Interviewer: An exposed phenylalanine juts from a helix at this site on NusG, a transcription antitermination factor from Bacteroidia.

The target sequence is: MEKQQQSRWYALYTRSRAEKKVYTQLKEMGIEVYLPLRRELRQWSDRKKWIEVPVISSYVFVNIIPRQYRDVFNANGVVAYVSHKGQAVPIPDHEIEAMRRTVENQFNFSVEAECLRKGEKVTISSGPLKGIEGEVEEVQGSKKLYIRISHIGYMLVLNMDEVIKQTNE

The starting nanobody is: QVQLQESGGGLVQAGGSLRLSCAASGYTSGIILEGWYRQAPGKEREFVAAIIDSGHTNYADSVKGRFTISRDNAKNTVYLQMNSLKPEDTAVYYCAAFVVEDDLPYLYWGQGTQVTVSS

Here is the predicted structure of the unmutated complex.
Amino acid sequence: MEKQQQSRWYALYTRSRAEKKVYTQLKEMGIEVYLPLRRELRQWSDRKKWIEVPVISSYVFVNIIPRQYRDVFNANGVVAYVSHKGQAVPIPDHEIEAMRRTVENQFNFSVEAECLRKGEKVTISSGPLKGIEGEVEEVQGSKKLYIRISHIGYMLVLNMDEVIKQTNE
Amino acid sequence: QVQLQESGGGLVQAGGSLRLSCAASGYTSGIILEGWYRQAPGKEREFVAAIIDSGHTNYADSVKGRFTISRDNAKNTVYLQMNSLKPEDTAVYYCAAFVVEDDLPYLYWGQGTQVTVSS
């Protein structure tokens, strides 16, 4: 009898500011979970402090099999599966990997809602982002690399000069 | 296929109470979560409360302590008891369910019921 359950990545909506607590609870349940975080410098009343904040607010990612679909809701703060057109959207591994490599290699980037662009399609040929597909467009005298995370409706926007610099090491 | 039908909306004065009902029919055995979401004019739909088939519940912070979600399994009906209502609770309230079909989770919505809280 063949194995009938395939693991898939899904995005979970969480309550605001509950992302880290959701991550911890899911991890303690033995669920494979990813929460992309980046450091931000925040102004407190009398000083600045580095904090880690979610790259995409209110999202936590899980790699789960069908038996685990209901288990995620046992974590306090999980609201829903991110869905499009009436279906929770399985996320391809390459989109998760694009986020992971962008975050873990400390690229400067912004996160924007996905929109149409006129940029030239490229595949990065070397360096920490090798094999990642994106679009290059010159905006206001600066070349930008757009990496689409289409299954959740976002794109990562990087300065192409920084990508080239890290590629040339 | 799951069909969800809300009822119990209406007009109520601030401080009052309403109970919303959501009756599920069709393929109800695949339901893994049922919940309530609301949408005020000009705003995005927001989470209110949810209950999973094991009985675990979650609430939005804005309604915690005032709203209670519960389930009657015999009737395939989920209730939202709304107490201490505020004008800010005015919205169309939608029942929603996640249902597993062919090893994938699907999201179904009801048609919505209007709740209006007057000051």

How do they meet?

Designer: That residue, target Phe73, lies against the binder's CDR1 and CDR2 loops, while CDR3 reaches the target's Tyr10, Tyr69 and Tyr81. Every structure and effect on binding here is a computer prediction, not a measurement. Numbering is sequential along each chain, with no antibody scheme. Mutations are always in the binder, and each variant is compared with the template, the best design so far.

Interviewer: In CDR3, Asp103 rests on target Pro66, and its backbone hydrogen-bonds to Tyr69. What does Asp103Lys do?

Designer: It is predicted to be strongly deleterious, and no reliable binding pose emerges. The reversed charge may be unwelcome near target Lys3.

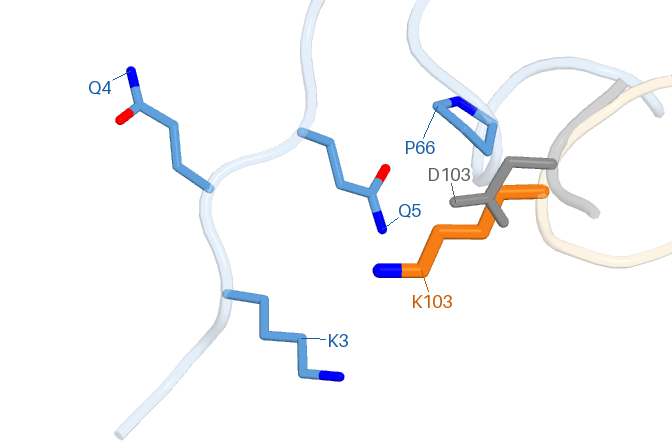
Asp103Lys near target Lys3 and Pro66, with the old side chain gray, the new one orange and target residues blue. Dashes in these pictures mark polar contacts in a single prediction; the text follows the consensus of the predictions, so the two can differ.

Interviewer: What about Phe98Tyr + Pro105Ile in CDR3? Phe98 touches target Ala80 and Tyr81, while Pro105 sits among Tyr10, Tyr69, Tyr81 and Ala88.

Designer: Predicted affinity increases, and this becomes the template. Tyr98 adds contact with target Phe73 and a hydrogen bond to the Tyr81 backbone. Ile105 keeps proline's neighbors and its backbone bond to Ala88, perhaps filling that aromatic pocket better. Either mutation could be responsible.

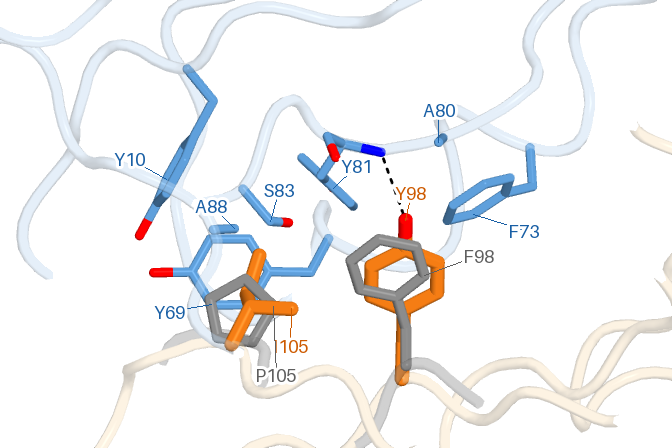
Phe98Tyr + Pro105Ile among target Tyr10, Tyr69, Phe73 and Tyr81.

Interviewer: His56Gly + Tyr98Asp replaces that new tyrosine and a CDR2 histidine lying on target Asn74. How does it fare?

Designer: It is expected to be a much weaker binder, with no dependable pose. Both side chains shrink, and aspartate may pay to lose its surrounding water beside target Ala80 and Tyr81.

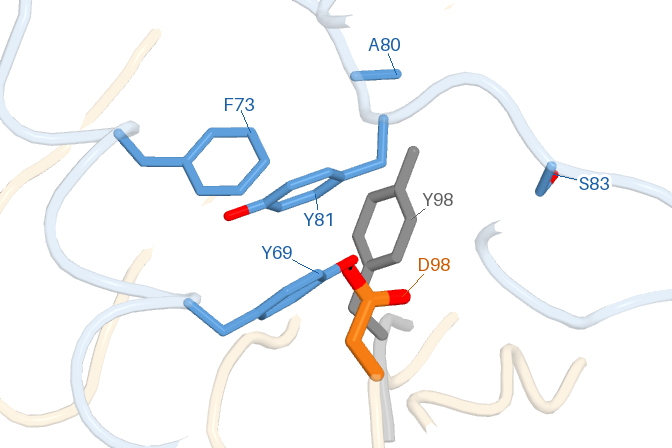
Tyr98Asp beside target Phe73, Ala80 and Tyr81.

Interviewer: And Asp53Lys + Val100Tyr? Asp53 in CDR2 forms a salt bridge with target Arg70, and Val100 in CDR3 touches Tyr69.

Designer: The calculation strongly disfavors it. Lys53 puts a positive charge beside Arg70, so repulsion is a likely contributor. Tyr100 reaches target Pro66 as well as Tyr69, possibly crowding out binder Asp103, which loses its contacts with both.

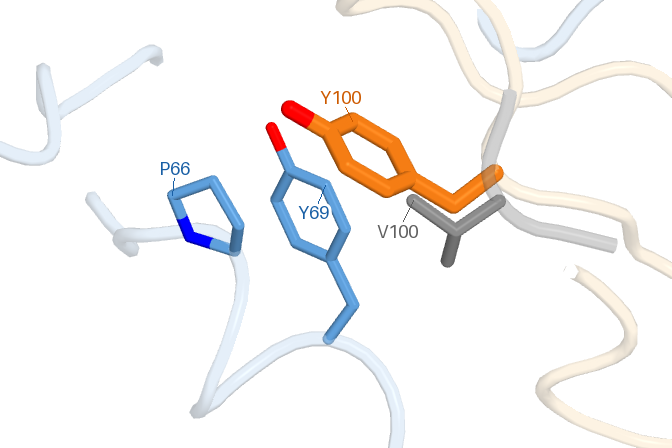
Val100Tyr with target Pro66 and Tyr69.

Interviewer: Ile105 occupies the target's tyrosine-lined pocket. What happens with Ile105Phe?

Designer: Predicted affinity decreases sharply, and the nanobody has no convincing placement. The rigid ring is probably too bulky, however suitable aromatic neighbors may seem.

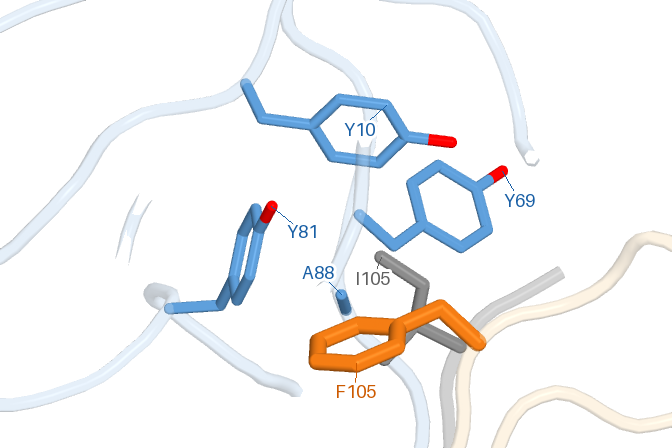
Ile105Phe among target Tyr10, Tyr69, Tyr81 and Ala88.

Interviewer: How about His56Arg + Tyr98Glu, changing the histidine on target Asn74 and the tyrosine on Phe73, Ala80 and Tyr81?

Designer: The pair is predicted to be neutral, so the template stays. Arg56 only grazes the target. Glu98 still lies against Ala80 and Tyr81 and bonds to the Tyr81 backbone, suggesting that it has the reach aspartate lacks.

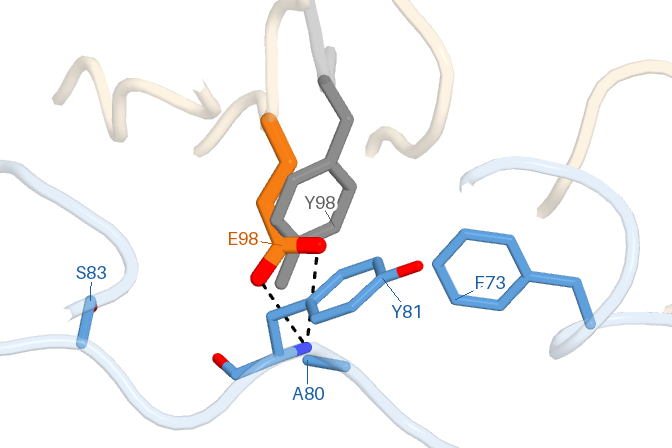
Tyr98Glu beside target Phe73, Ala80 and Tyr81.

Interviewer: Leu33Asn + Ile105Pro alters a CDR1 contact with target Phe73 and returns proline to the pocket. What follows?

Designer: It is predicted to be strongly deleterious. Both new residues keep their predecessors' partners, so the contacts offer little explanation.

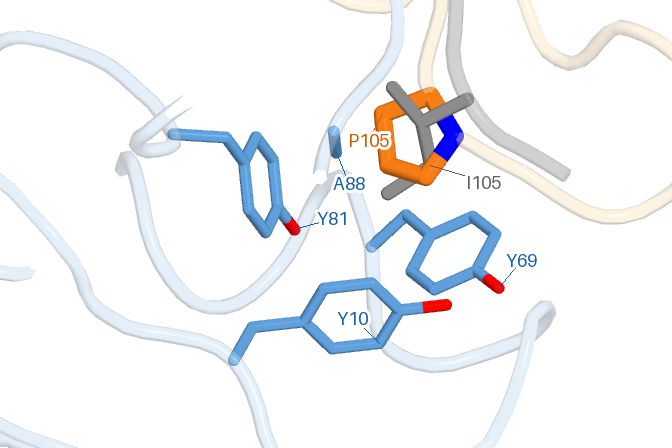
Ile105Pro among target Tyr10, Tyr69, Tyr81 and Ala88.

Interviewer: In the template, CDR2's Asn58 hydrogen-bonds to the backbone of target Ala75. What does Asn58Ile do?

Designer: It is predicted to be beneficial and is carried forward. Ile58 gives up that bond and settles against target Phe73. Nonpolar contact is plausibly worth more here than a hydrogen bond that water could also supply.

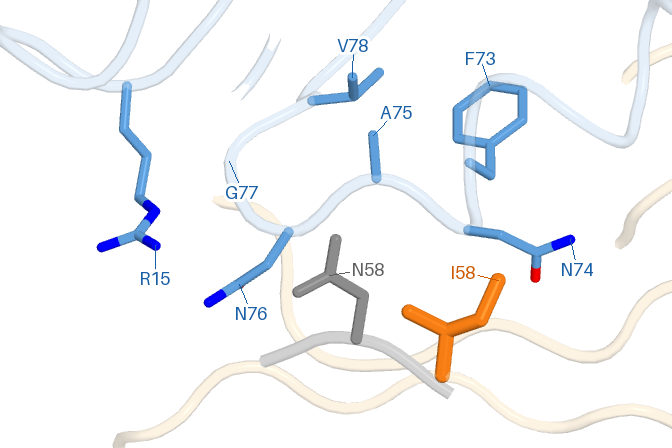
Asn58Ile near target Arg15, Phe73, Ala75 and Gly77.

Interviewer: And Ile105Val, in the pocket formed by target Tyr10, Tyr69, Tyr81 and Ala88?

Designer: That variant is expected to bind much more weakly. Valine keeps the backbone bond to Ala88 but no longer touches Tyr10. Being one carbon smaller, it seems to leave the pocket underfilled.

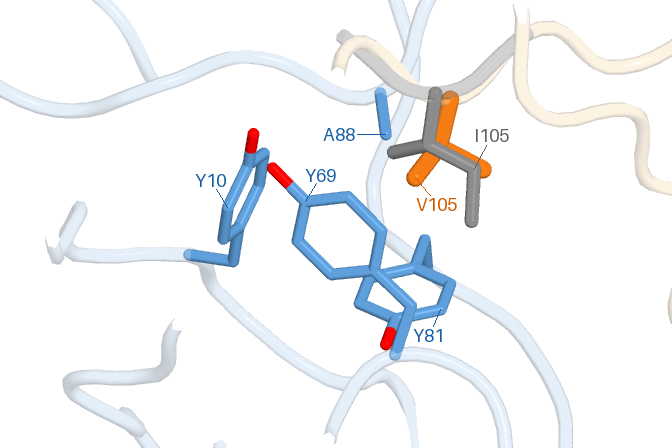
Ile105Val among target Tyr10, Tyr69, Tyr81 and Ala88.

Interviewer: What about Asp103Tyr + Leu104Val? Asp103 now touches target Pro66 and bonds through its backbone to Arg8 and Tyr69, while Leu104 leans on Arg8.

Designer: It is heavily disfavored by the calculation, leaving the pose uncertain. As with Asp103Lys, losing an acid near the target's basic residues may matter, though the valine could contribute.

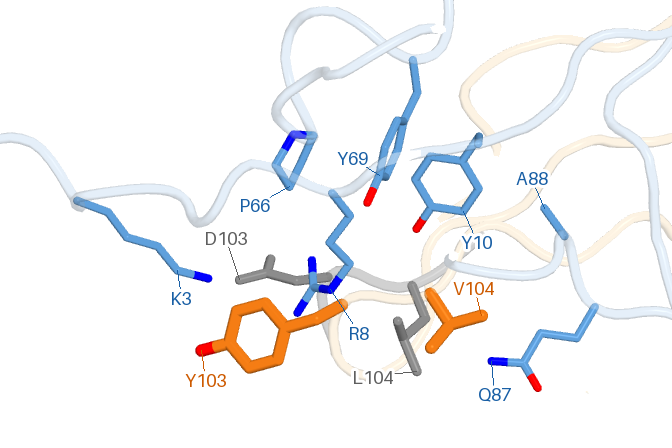
Asp103Tyr + Leu104Val overlaid on the template's pose, near target Lys3, Arg8, Pro66 and Tyr69.

Interviewer: Consider Leu33Asn + Tyr98Phe. Both old residues touch target Phe73, and Tyr98 also contacts Tyr81 and bonds to its backbone.

Designer: The calculation favors it, making it the new template. Asn33 stays on Phe73, while Phe98 lies on Ala80 and Tyr81 without the hydrogen bond, which appears dispensable. Binder Ile32 gains contact with Phe73, and Ile58 shifts to target Arg15. Neither mutation can take sole credit, but the result hints that proline was the liability in Leu33Asn + Ile105Pro.

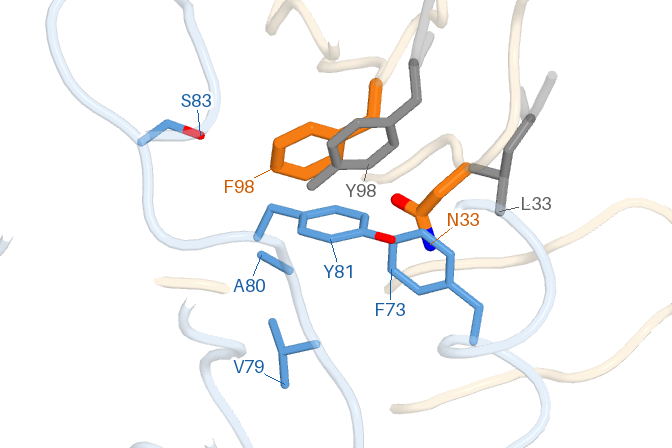
Leu33Asn + Tyr98Phe with target Phe73, Val79, Ala80 and Tyr81.

Interviewer: In CDR2, Ile52 rests on target Phe73, and His56 now only brushes Phe73 and Asn74. What of Ile52Leu + His56Asp?

Designer: Predicted affinity decreases. Leu52 still meets Phe73, but Asp56 finds no lasting partner. The cost could come from leucine's different branching or the unpaired charge.

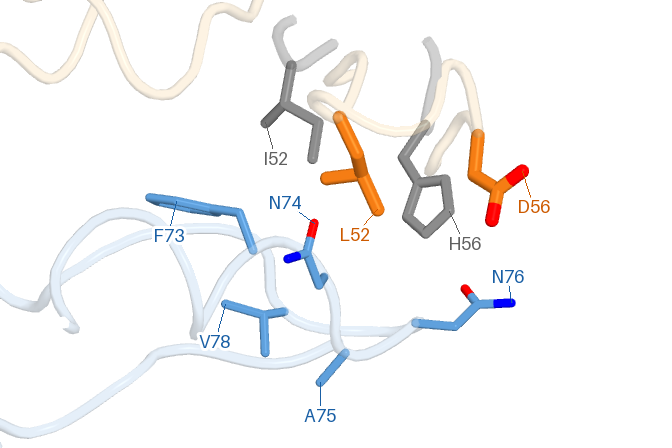
Ile52Leu + His56Asp near target Phe73, Asn74 and Asn76.

Interviewer: And Ile31Asp + Leu107Phe? The backbone of Ile31 in CDR1 bonds to target Arg70, while Leu107 in CDR3 touches Gly86 and pairs with its backbone.

Designer: A far weaker binder is expected, without a trustworthy pose. Side chains can disturb backbone bonds by shifting a loop, but which mutation does the harm is unclear.

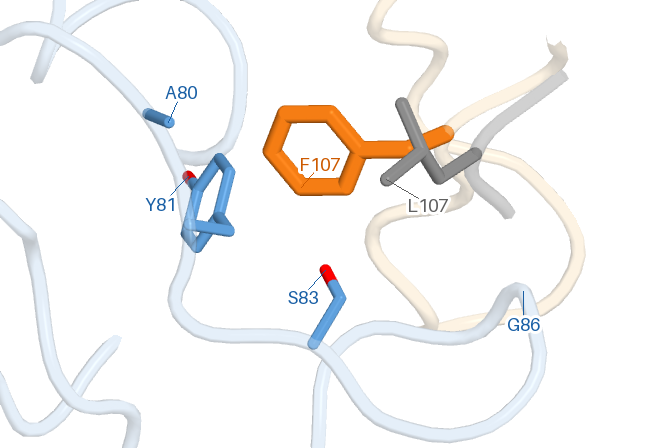
Leu107Phe overlaid on the template's pose, near target Tyr81, Ser83 and Gly86.

Interviewer: Tyr59Glu + Ile105Tyr changes a CDR2 residue whose backbone bonds to target Arg15, along with the pocket isoleucine. What is the prediction?

Designer: It is strongly disfavored by the calculation, and no clear binding arrangement appears. Overfilling the pocket would fit the Ile105Phe result, although Glu59 may share the blame.

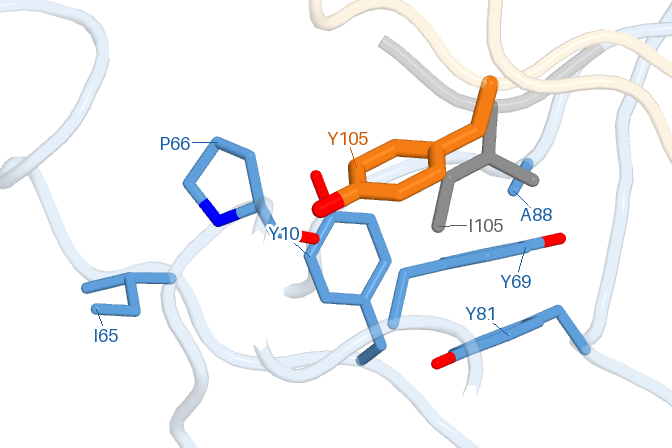
Ile105Tyr among target Tyr10, Tyr69, Tyr81 and Ala88.

Interviewer: What does Phe98Asp do alone, replacing the ring on target Ala80 and Tyr81?

Designer: Predicted affinity decreases steeply, with no credible pose. This isolates the aspartate, and suggests that a short, charged side chain cannot cover this largely nonpolar patch.

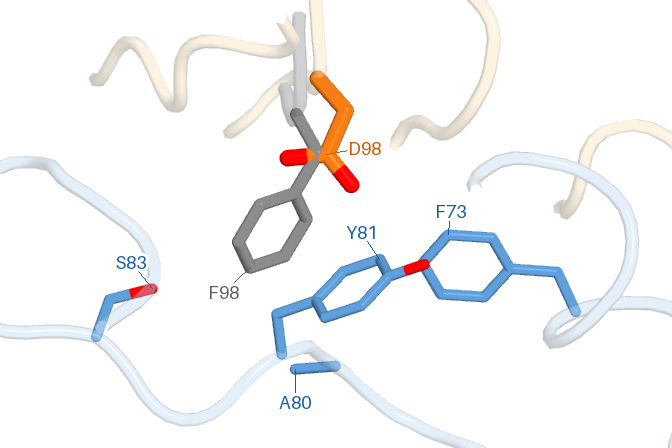
Phe98Asp overlaid on the template's pose, beside target Phe73, Ala80 and Tyr81.

Interviewer: How about Tyr59Asn + Phe98Ile, changing that same ring and the residue bonded to target Arg15?

Designer: The pair is predicted to be deleterious. Asn59 preserves the backbone bond, while Ile98 touches target Phe73 and Ala80 but misses Tyr81. Phenylalanine, tyrosine and glutamate all reach Tyr81, so reach may count for more than hydrophobicity alone, though Asn59 cannot be excluded as a cause.

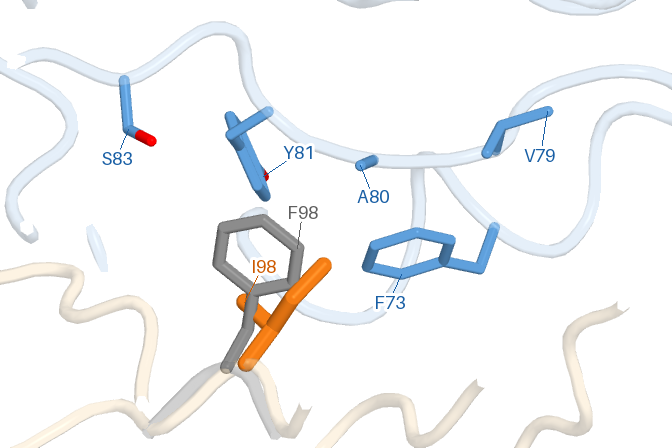
Phe98Ile beside target Phe73, Ala80 and Tyr81.

Interviewer: And Leu104Asn + Tyr106Asn in CDR3? Leu104 now skims target Arg8, Tyr69 and Gln87, and Tyr106 lies against Gln87.

Designer: It is predicted to be neutral and is not carried forward. Asn104 hydrogen-bonds to Arg8 and Asn106 to Gln87, perhaps just making up for the lost packing and displaced water.

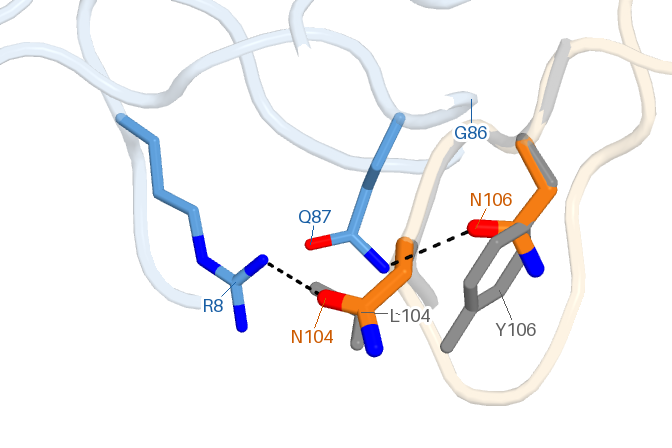
Leu104Asn + Tyr106Asn with target Arg8, Gly86 and Gln87.

Interviewer: Which design comes out best overall?

Designer: The one carrying Leu33Asn + Asn58Ile + Pro105Ile, with position 98 back at phenylalanine. It is expected to be a much stronger binder than the start, and its interface is modelled with confidence.

Its sequence is: QVQLQESGGGLVQAGGSLRLSCAASGYTSGIINEGWYRQAPGKEREFVAAIIDSGHTIYADSVKGRFTISRDNAKNTVYLQMNSLKPEDTAVYYCAAFVVEDDLIYLYWGQGTQVTVSS

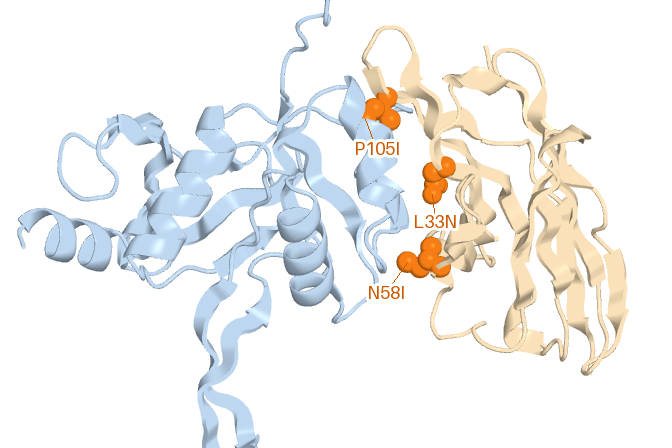
The final complex, with the target pale blue, the binder pale orange and side chains that differ from the start as orange spheres.

Interviewer: So what does this target want from a binder?

Designer: The predictions favor a closely fitted isoleucine at binder position 105, set among target Tyr10, Tyr69 and Tyr81, with backbone bonds from 105 and 107 to target Ala88 and Gly86. At 98 they favor a side chain that reaches target Tyr81, such as phenylalanine or tyrosine. Isoleucine is preferred to asparagine at 58, where it ends up against target Arg15, Gly77 and Val79.

The best model also surrounds target Phe73 with binder Ile32, Asn33 and Ile52, and pairs binder Asp53, Asp61 and Asp103 with target Arg70, Arg15 and Lys3, respectively. Positions 104 and 106 appear to tolerate polar replacements together. The calculations argue against aromatic rings or valine at 105, aspartate at 98, and lysine at 103 and probably at 53.